Researcher: The target is Activator of Hsp90 ATPase homolog 1-like protein, from Chitinophaga terrae.
Target sequence: MDSFSTTLTINCTAATLWKVLTNPELMAVWMGPEMNITISTSWEVNSSILVKGFHHIPFKNKGIVLRYEEEKALSYSHFSSISRLPDLPGNYSILLFELSVIDNLQQLTVHISNFPTDVIRKHLEFYWRGTVFNIKKMAETLNDTAQL
Starting binder: HDDDEEEARELWEDLKELREDYLEMIEEAEDEDDEEYAAFIVQFMFAFMRHFINEIGPNVDPEVRRELKEELKYMFDELIEAIRRRRRR

Backbone model:
């Protein structure tokens, strides 16, 4: 159990889902609507991704872009100041978003691997199991209005 | 279908596991930084579940949604009381 995954069906095109997953302004909304989030990334593989936010206290998540395969896969590593762990390679988790079409339905699978502690595992599983619904809602809304 | 209701119950089970760790973290807090961190976690948990129940969960059976809201309120009150006990110390 060194990894977690969750899959859901999203009524949208792959292009719309990709935009939702990679556009920093949209990410800032679904990652934490009440958390005043800012994302900084070029999406170049091996470059940094930085997520800053504020909820009761300021927090910062940092990582490295691992995969950027348009409309297919997105991956980056993740280390949060909230963990209160030292910034060492072993304390990074790996986040992977996989887009697939099964029976003509768009699916998103979110994988998380490498959990430094069991509490971090529970927190990330809780957070991402819920956050994928924010992604779904945004993507379906944008898909319905993409006809303009 | 397969589906928002089942995922909501799984999210609830995850939160129940976190509750025990959060209570321990609150009881073991040693200074104001630890207490601030505990408050952040509790506030995050409440806001996130409230958002999920109120904004995303319309596809969830109303009875399941009601049940989750009741359990969330109970859990939140428990965590807040634990924080208040620490502050009175």
């Amino acid at each position: 159990m060194d990894s977690f995954s969750t899959t859901l069906t999203i009524n949208c095109t792959a292009a719309t889902l990709w935009k939702v997953l990679t556009n920093p302004e949209l990410m800032a909304v679904w990652m934490g609507p009440e958390m005043n989030i800012t994302i900084s990334t070029s999406w170049e593989v091996n470059s940094s991704i930085l997520v800053k936010g504020f909820h009761h206290i300021p927090f910062k998540n940092k990582g490295i872009v691992l995969r950027y395969e348009e409309e297919k896969a997105l991956s980056y590593s993740h280390f949060s100041s909230i963990s209160r762990l030292p910034d060492l390679p072993g304390n990074y988790s790996i986040l992977l978003f996989e887009l697939s079409v099964i029976d003509n339905l768009q699916q998103l699978t979110v994988h998380i691997s490498n959990f430094p502690t069991d509490v971090i595992r529970k927190h990330l599983e809780f957070y991402w199991r819920g956050t994928v619904f924010n992604i779904k809602k945004m993507a379906e809304t944008l898909n319905d209005t993409a006809q303009l | 279908h397969d589906d928002d209701e089942e995922e909501a119950r799984e999210l609830w089970e995850d939160l129940k596991e976190l509750r025990e760790d959060y209570l321990e973290m609150i009881e073991e807090a040693e200074d104001e930084d630890d207490e601030e961190y505990a408050a952040f976690i509790v506030q995050f948990m409440f806001a996130f579940m409230r958002h999920f129940i109120n904004e995303i969960g319309p596809n969830v059976d109303p009875e399941v949604r009601r049940e989750l809201k009741e359990e969330l309120k109970y859990m939140f009150d428990e965590l807040i009381e634990a924080i208040r006990r620490r502050r009175r110390r």
Every structure here is modelled, and every effect we discuss rests on how a structure prediction model scores the interface, not on a measurement.

Researcher: Take Tyr37His, in the binder's second helix. Tyr37 packs on the target's Ile82 and Arg84, and its side chain hydrogen-bonds to the backbone of Ile82. What does histidine do there?

Modeller: It is expected to help a great deal, so Tyr37His is carried forward. His37 keeps the hydrogen bond to the Ile82 backbone, adds one to Arg84 and still packs on Arg84. Nearby, the binder's Phe40 now reaches the target's Phe59, and Phe52 reaches Gly130. A likely reason is that histidine is smaller than tyrosine but still aromatic and able to hydrogen-bond.

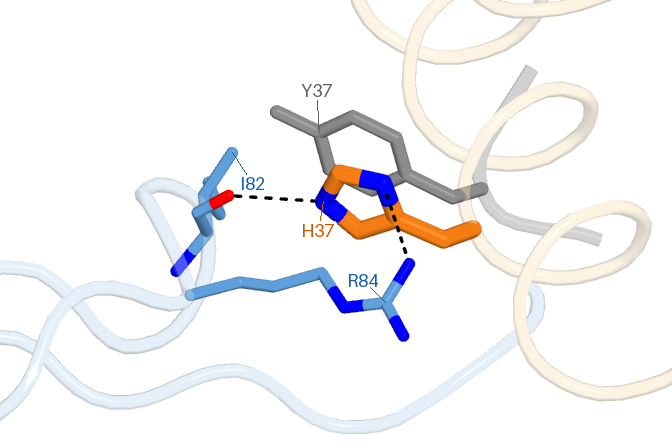
Close-up of Tyr37His, with the old side chain in gray, the new one in orange and the target's Ile82 and Arg84 in blue. Throughout, dashed lines are the polar contacts of just the one model drawn; the text goes by what most predictions agree on, which may be fewer bonds.

Researcher: The second variant combines Leu18Tyr in the first helix with Ala47Leu and Arg50Lys in the second. Leu18 packs on the target's Lys122, His123 and Phe126. Ala47 only grazes His55, and Arg50 has no lasting contact.

Modeller: Together they are expected to hurt badly, and the running best stays put. The model no longer settles on a binding pose, so there are no new contacts to read. Leu18 has the most contact to lose, but the combination doesn't show which substitution is responsible.

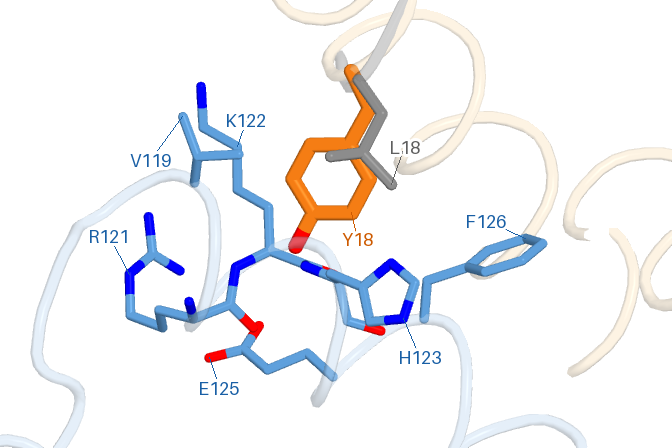
Close-up of Leu18Tyr, laid onto the earlier design's pose, with the target's Val119, Arg121, Lys122, His123, Glu125 and Phe126.

Researcher: Now Met45Ser, in the second helix. Met45 makes only slight contact with the target's Phe126. Does a small polar residue matter there?

Modeller: The substitution is expected to help, clearly though not as strongly as Tyr37His, and it joins the running best. Ser45 itself only brushes His123 and Phe126. Elsewhere, His37 regains packing on Ile82 but loses its hydrogen bond to Arg84, and the binder's His51 loses one to Asn134. These contacts don't explain the gain.

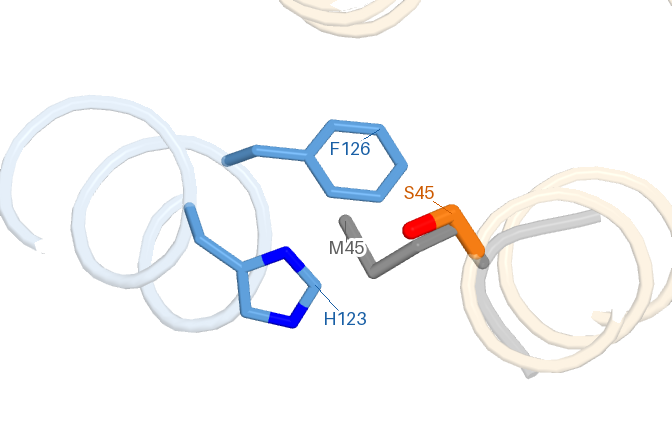
Close-up of Met45Ser, with the target's His123 and Phe126.

Researcher: Consider His51Thr, Phe52Met and Glu55Lys, all toward the end of the second helix. His51 packs on the target's Pro33, and Phe52 on Gly130 and Phe133. Glu55 has a salt bridge with Lys137 and a hydrogen bond to it from its own backbone.

Modeller: This trio is expected to hurt severely, so it is dropped. The predicted complex loses its defined arrangement. Lys55 would put a positive charge where Glu55 had paired with the target's positive Lys137, which may contribute, but the three effects can't be separated.

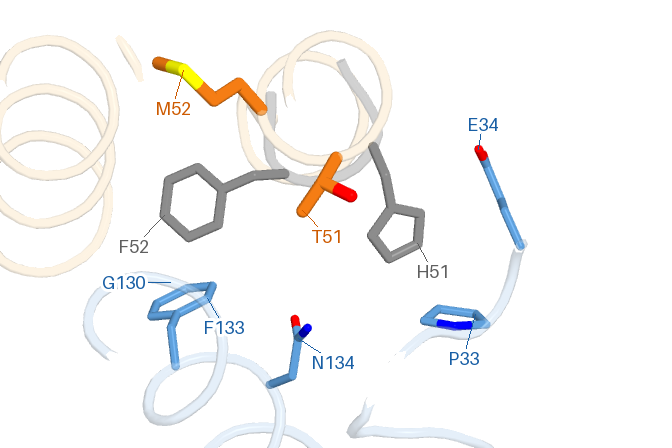
Close-up of His51Thr and Phe52Met, laid onto the earlier design's pose, with the target's Pro33, Glu34, Gly130, Phe133 and Asn134.

Researcher: In the first helix, what about Asp4Tyr, Glu7Asn and Leu18Asp? Asp4 packs on the target's Phe133, Glu7 sits at the edge of Arg129, and Leu18 packs on Lys122, His123 and Phe126.

Modeller: A large loss is expected, and none of the three is kept. Tyr4 still packs on Phe133, while Asn7 gains a hydrogen bond to the Arg129 backbone and packing on Phe133. Asp18, however, keeps only marginal contact with Leu18's three partners. A short, charged side chain probably can't replace leucine's greasy packing, though the combination leaves that unproven.

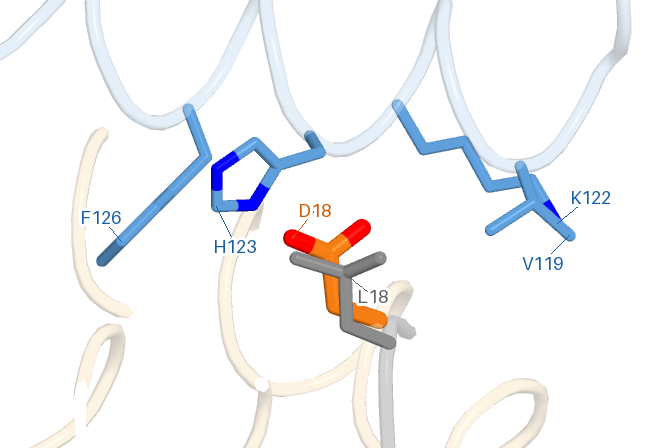
Close-up of Leu18Asp, with the target's Val119, Lys122, His123 and Phe126.

Researcher: Back at the end of the second helix, the variant is His51Ser, Phe52Asp and Glu55Tyr. The old residues touch Pro33, then Gly130 and Phe133, then Lys137, as before.

Modeller: Again the expected effect is strongly harmful, and the running best is unchanged. No dependable placement of the binder emerges. Asp52 would set a charge against the aromatic Phe133 where a phenylalanine had packed, a plausible cost, but its two companions may share the blame.

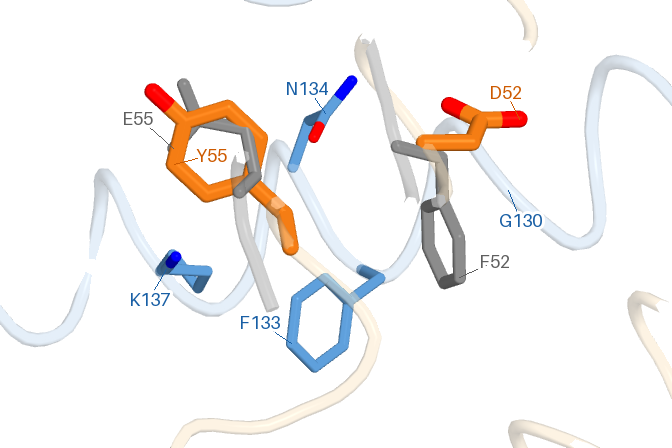
Close-up of Phe52Asp and Glu55Tyr, laid onto the earlier design's pose, with the target's Gly130, Phe133, Asn134 and Lys137.

Researcher: Here is a single substitution, Tyr22Asn, in the first helix. Tyr22 has only a light touch on the target's His123. Is it dispensable?

Modeller: Apparently not: Tyr22Asn is expected to hurt badly and is rejected. The prediction becomes too uncertain to assign contacts to Asn22. Tyr22's slight contact with the target doesn't account for so large a drop.

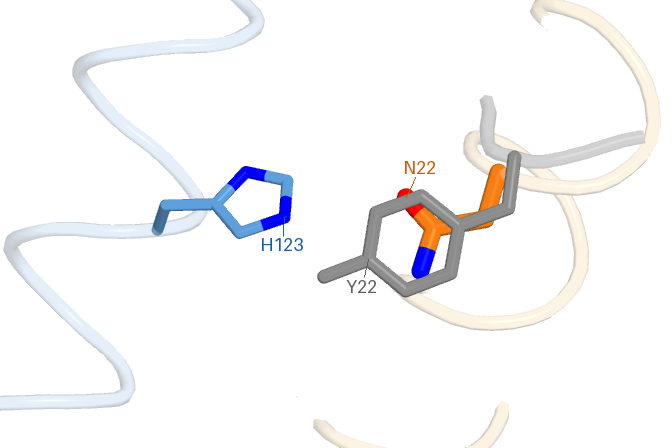
Close-up of Tyr22Asn, with the target's His123.

Researcher: Try Asp34Glu, His37Trp and Glu55Val, spread along the second helix. Asp34 has a salt bridge with the target's Arg84, His37 packs on Ile82 and Arg84, and Glu55 holds Lys137 by a salt bridge and a backbone hydrogen bond.

Modeller: Taken together, they are expected to neither help nor hurt noticeably, so they aren't adopted. Trp37 packs on the same two residues, while Glu34 and Val55 have no steady partner. Elsewhere, the binder's Glu7 gains a salt bridge with Arg129, Glu10 packs on Arg129 and Ile41 packs on His123, while Ile56 loses Phe133. Gains may be offsetting losses, but the individual effects stay hidden.

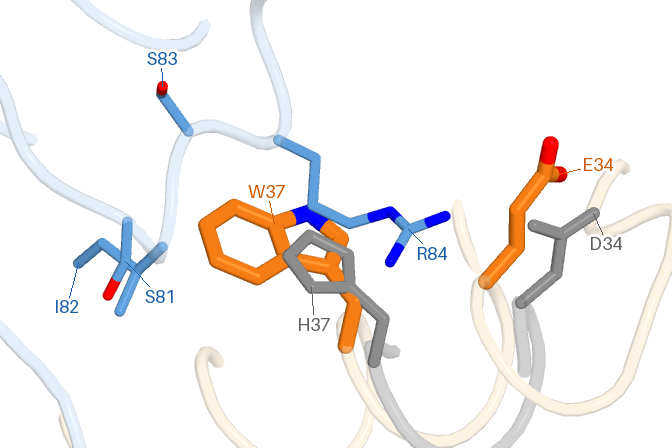
Close-up of His37Trp and Asp34Glu, with the target's Ser81, Ile82, Ser83 and Arg84.

Researcher: What of Leu11Met in the first helix? Leu11 packs on the target's Phe126, Arg129 and Gly130.

Modeller: It is expected to make almost no difference, and leucine stays. Met11 packs on the same three residues, and the binder's Ile56 picks up Asn134. Both side chains are flexible, nonpolar and of similar size, which fits the flat result.

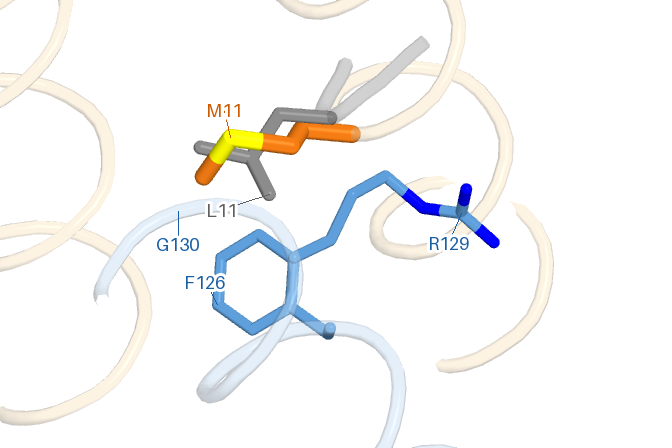
Close-up of Leu11Met, with the target's Phe126, Arg129 and Gly130.

Researcher: And Leu11Trp, at that same position, facing the same three residues?

Modeller: That one is expected to hurt a great deal, so Leu11 remains. The model can't place the binder reliably, and Trp11 has no contacts to report. Since methionine is tolerated, tryptophan's much greater bulk is the likely problem.

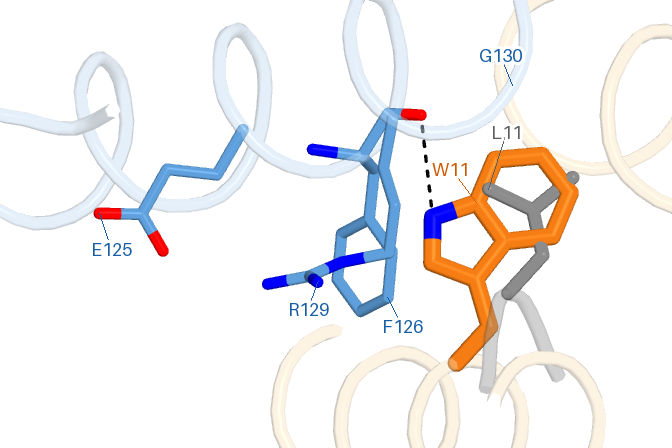
Close-up of Leu11Trp, with the target's Glu125, Phe126, Arg129 and Gly130.

Researcher: Next come Gln43Asn, Phe44Val and His51Leu in the second helix. Gln43 packs on the target's His56, hydrogen-bonds to it, and makes a backbone hydrogen bond to His55. Phe44 packs on Met35, His55, Phe59 and His123, and His51 on Pro33.

Modeller: The three are expected to be very damaging together, and all are discarded. The binding arrangement is lost from the prediction. Valine is much smaller than phenylalanine and might leave Phe44's site underfilled, but this variant can't isolate that.

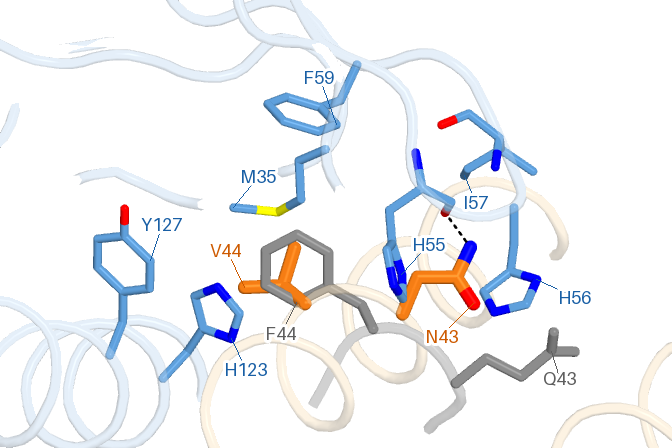
Close-up of Phe44Val and Gln43Asn, with the target's Met35, His55, His56, Ile57, Phe59, His123 and Tyr127.

Researcher: Another combination is Asp21His in the first helix with Phe46Ser and Phe52Val in the second. Asp21 packs on the target's Val119 and has a salt bridge with Lys122. Phe46 has no steady contact, and Phe52 packs on Gly130 and Phe133.

Modeller: Expect a heavy loss; the running best stands. No trustworthy pose remains. His21 lacks the negative charge that paired with Lys122, and Val52 is smaller than phenylalanine. Either could matter, and so could Phe46Ser.

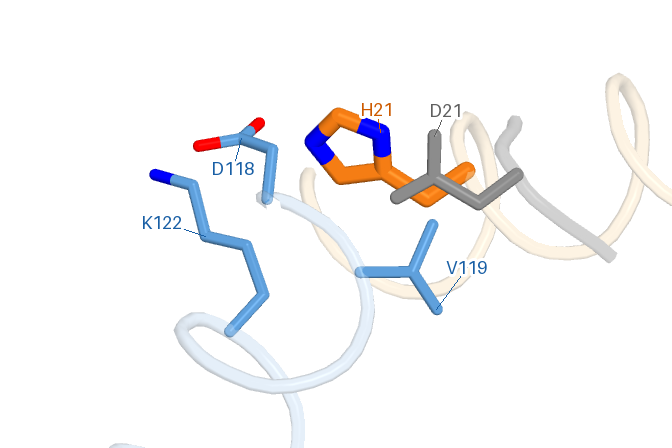
Close-up of Asp21His, with the target's Asp118, Val119 and Lys122.

Researcher: Phe44Val can also be taken alone. Phe44 still packs on Met35, His55, Phe59 and His123.

Modeller: Alone, it is still expected to hurt badly, so Phe44 is retained. Val44 keeps only His55 of those four partners, and the binder's Asp4 also loses Phe133. The smaller side chain probably can't span the space that the aromatic ring covers.

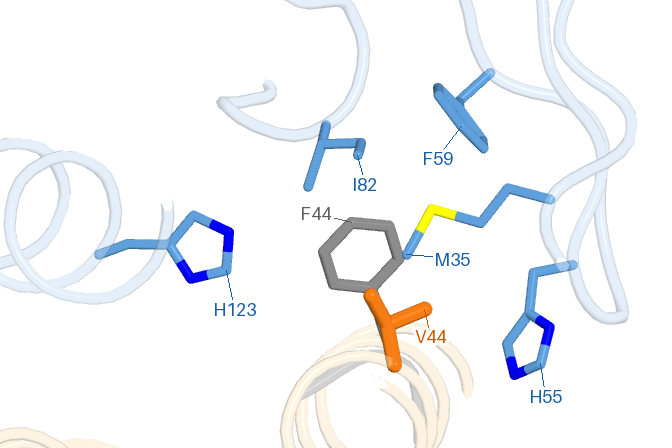
Close-up of Phe44Val, with the target's Met35, His55, Phe59, Ile82 and His123.

Researcher: Now Asp3Gln and Glu10Gln in the first helix, with Ile41Phe in the second. Asp3 has no steady contact, Glu10 has a salt bridge with the target's Arg129, and Ile41 packs on Ile82.

Modeller: This set is expected to help greatly, and all three substitutions enter the running best. Gln3 packs on Leu8 and hydrogen-bonds to both the side chain and backbone of Thr9. Gln10 packs on Arg129, and Phe41 reaches His123 as well as Ile82. The binder's Asp4 gains a salt bridge with Lys136, and Glu7 gains one with Arg129 plus a hydrogen bond to Thr6, while His37 loses its packing on Ile82. The new contacts suit the gain, but credit can't be divided among the three.

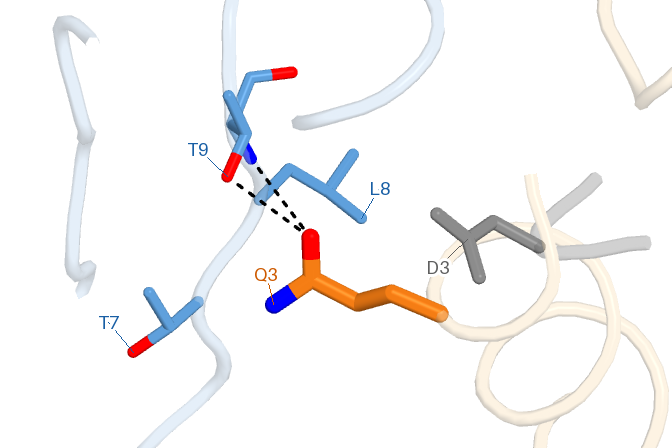
Close-up of Asp3Gln, with the old binder laid onto the new pose and the target's Thr7, Leu8 and Thr9.

Researcher: In the first helix, consider Asp4Tyr, Leu15Ala and Asp21Glu. Asp4 packs on the target's Phe133 and has a salt bridge with Lys136, Leu15 packs on Phe126, and Asp21 has a salt bridge with Lys122.

Modeller: They are expected to hurt strongly and are not kept. Tyr4 retains Phe133 but not the salt bridge. Ala15 scarcely meets Phe126, and Glu21 keeps Lys122 but sits close to the like-charged Asp118. Gln3 and Glu7 lose hydrogen bonds to Thr9 and Thr6, although His37 gains one to Arg84 and Glu55 a salt bridge with Lys137. Alanine's small size may be part of the cost, but no single cause is isolated.

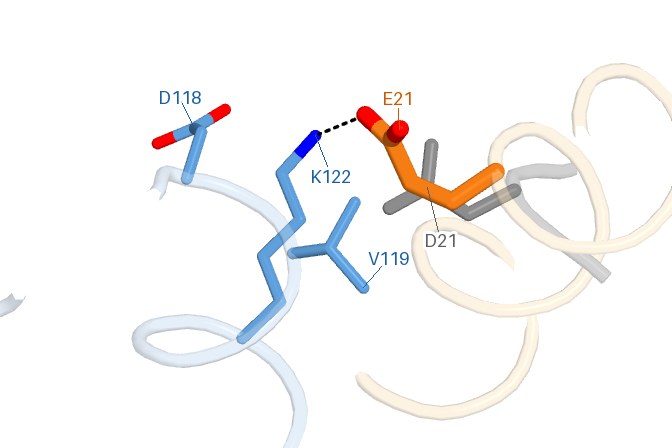
Close-up of Asp21Glu, with the target's Asp118, Val119 and Lys122.

Researcher: Leu18Tyr returns, this time by itself. Leu18 packs on Lys122, His123 and Phe126.

Modeller: It is expected to hurt, though less drastically than the earlier combination, and leucine stays. Tyr18 packs on Lys122 and Phe126 and hydrogen-bonds to the Lys122 backbone, but loses His123. Several contacts elsewhere also go, including Asp14 with Phe126 and Phe40 with Phe59. The bulkier ring probably suits this spot less well, even with its added hydrogen bond.

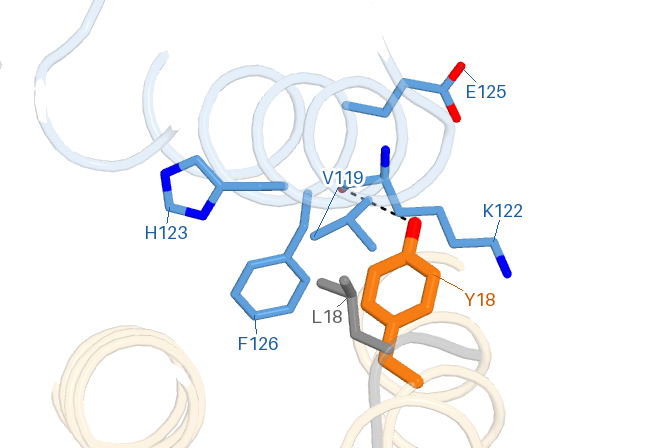
Close-up of Leu18Tyr, with the target's Val119, Lys122, His123, Glu125 and Phe126.

Researcher: And Met49Ser, in the second helix? Met49 packs on the target's Phe126.

Modeller: A large loss is expected, so Met49 is kept. Ser49 hardly meets Phe126. His37 gains a hydrogen bond to Arg84, but Asp4 loses its salt bridge with Lys136 and Glu7 its hydrogen bond to Thr6. Serine is small and polar, a poor substitute for methionine's nonpolar packing.

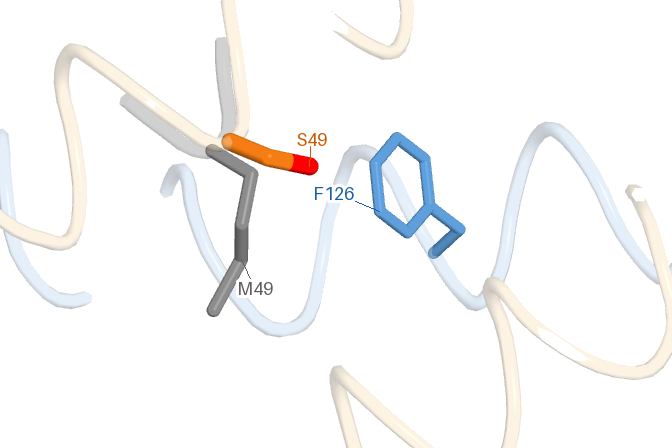
Close-up of Met49Ser, with the target's Phe126.

Researcher: Which design stands at the end, and what does it carry?

Modeller: The best is the one with Tyr37His, Met45Ser, Asp3Gln, Glu10Gln and Ile41Phe, predicted to be far better than the start.
Final binder: HDQDEEEARQLWEDLKELREDYLEMIEEAEDEDDEEHAAFFVQFSFAFMRHFINEIGPNVDPEVRRELKEELKYMFDELIEAIRRRRRR

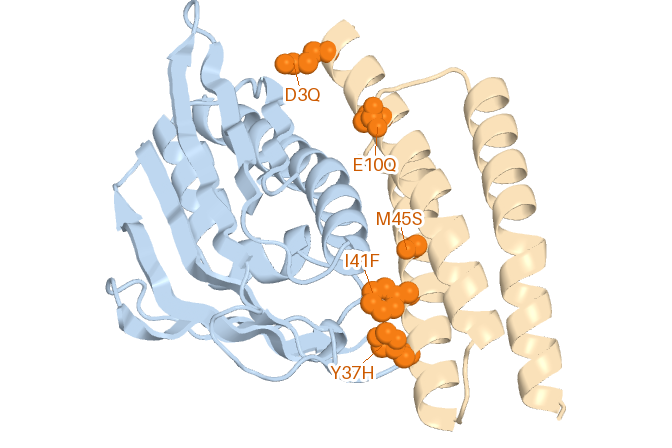
The whole final complex, with the target in pale blue, the binder in pale orange and the side chains that differ from the start as orange spheres.

Researcher: So what does this target want from a binder?

Modeller: The predictions favor a nonpolar core against the target's Phe126 and its neighbors. Position 11 wants a flexible, medium-sized side chain: leucine or methionine, not tryptophan. Position 18 favors leucine over tyrosine, and aspartate looks poor there, though only in a combination. Position 49 favors methionine over serine, and position 44 needs phenylalanine's size rather than valine's. Leu15 and Phe52 also look worth keeping, but their replacements were only tried alongside others.

Around that core, the target's Arg84, Lys122, Arg129 and Lys136 offer partners for acidic residues, such as the binder's Asp34, Asp21, Glu7 and Asp4. Not every such pair is essential: the variant that loses those of Asp34 and Glu55 is expected to perform about as well. Histidine at position 37 is favored over tyrosine, and Gln3, Gln10 and Phe41 are favored as a set.

Avoid shrinking or charging the side chains that pack on Phe126 and Phe133, and avoid forcing tryptophan in at position 11. Light contact isn't proof that a residue is spare, either: Met45 gives way to serine with a predicted gain, yet replacing Tyr22 with asparagine is expected to be very costly.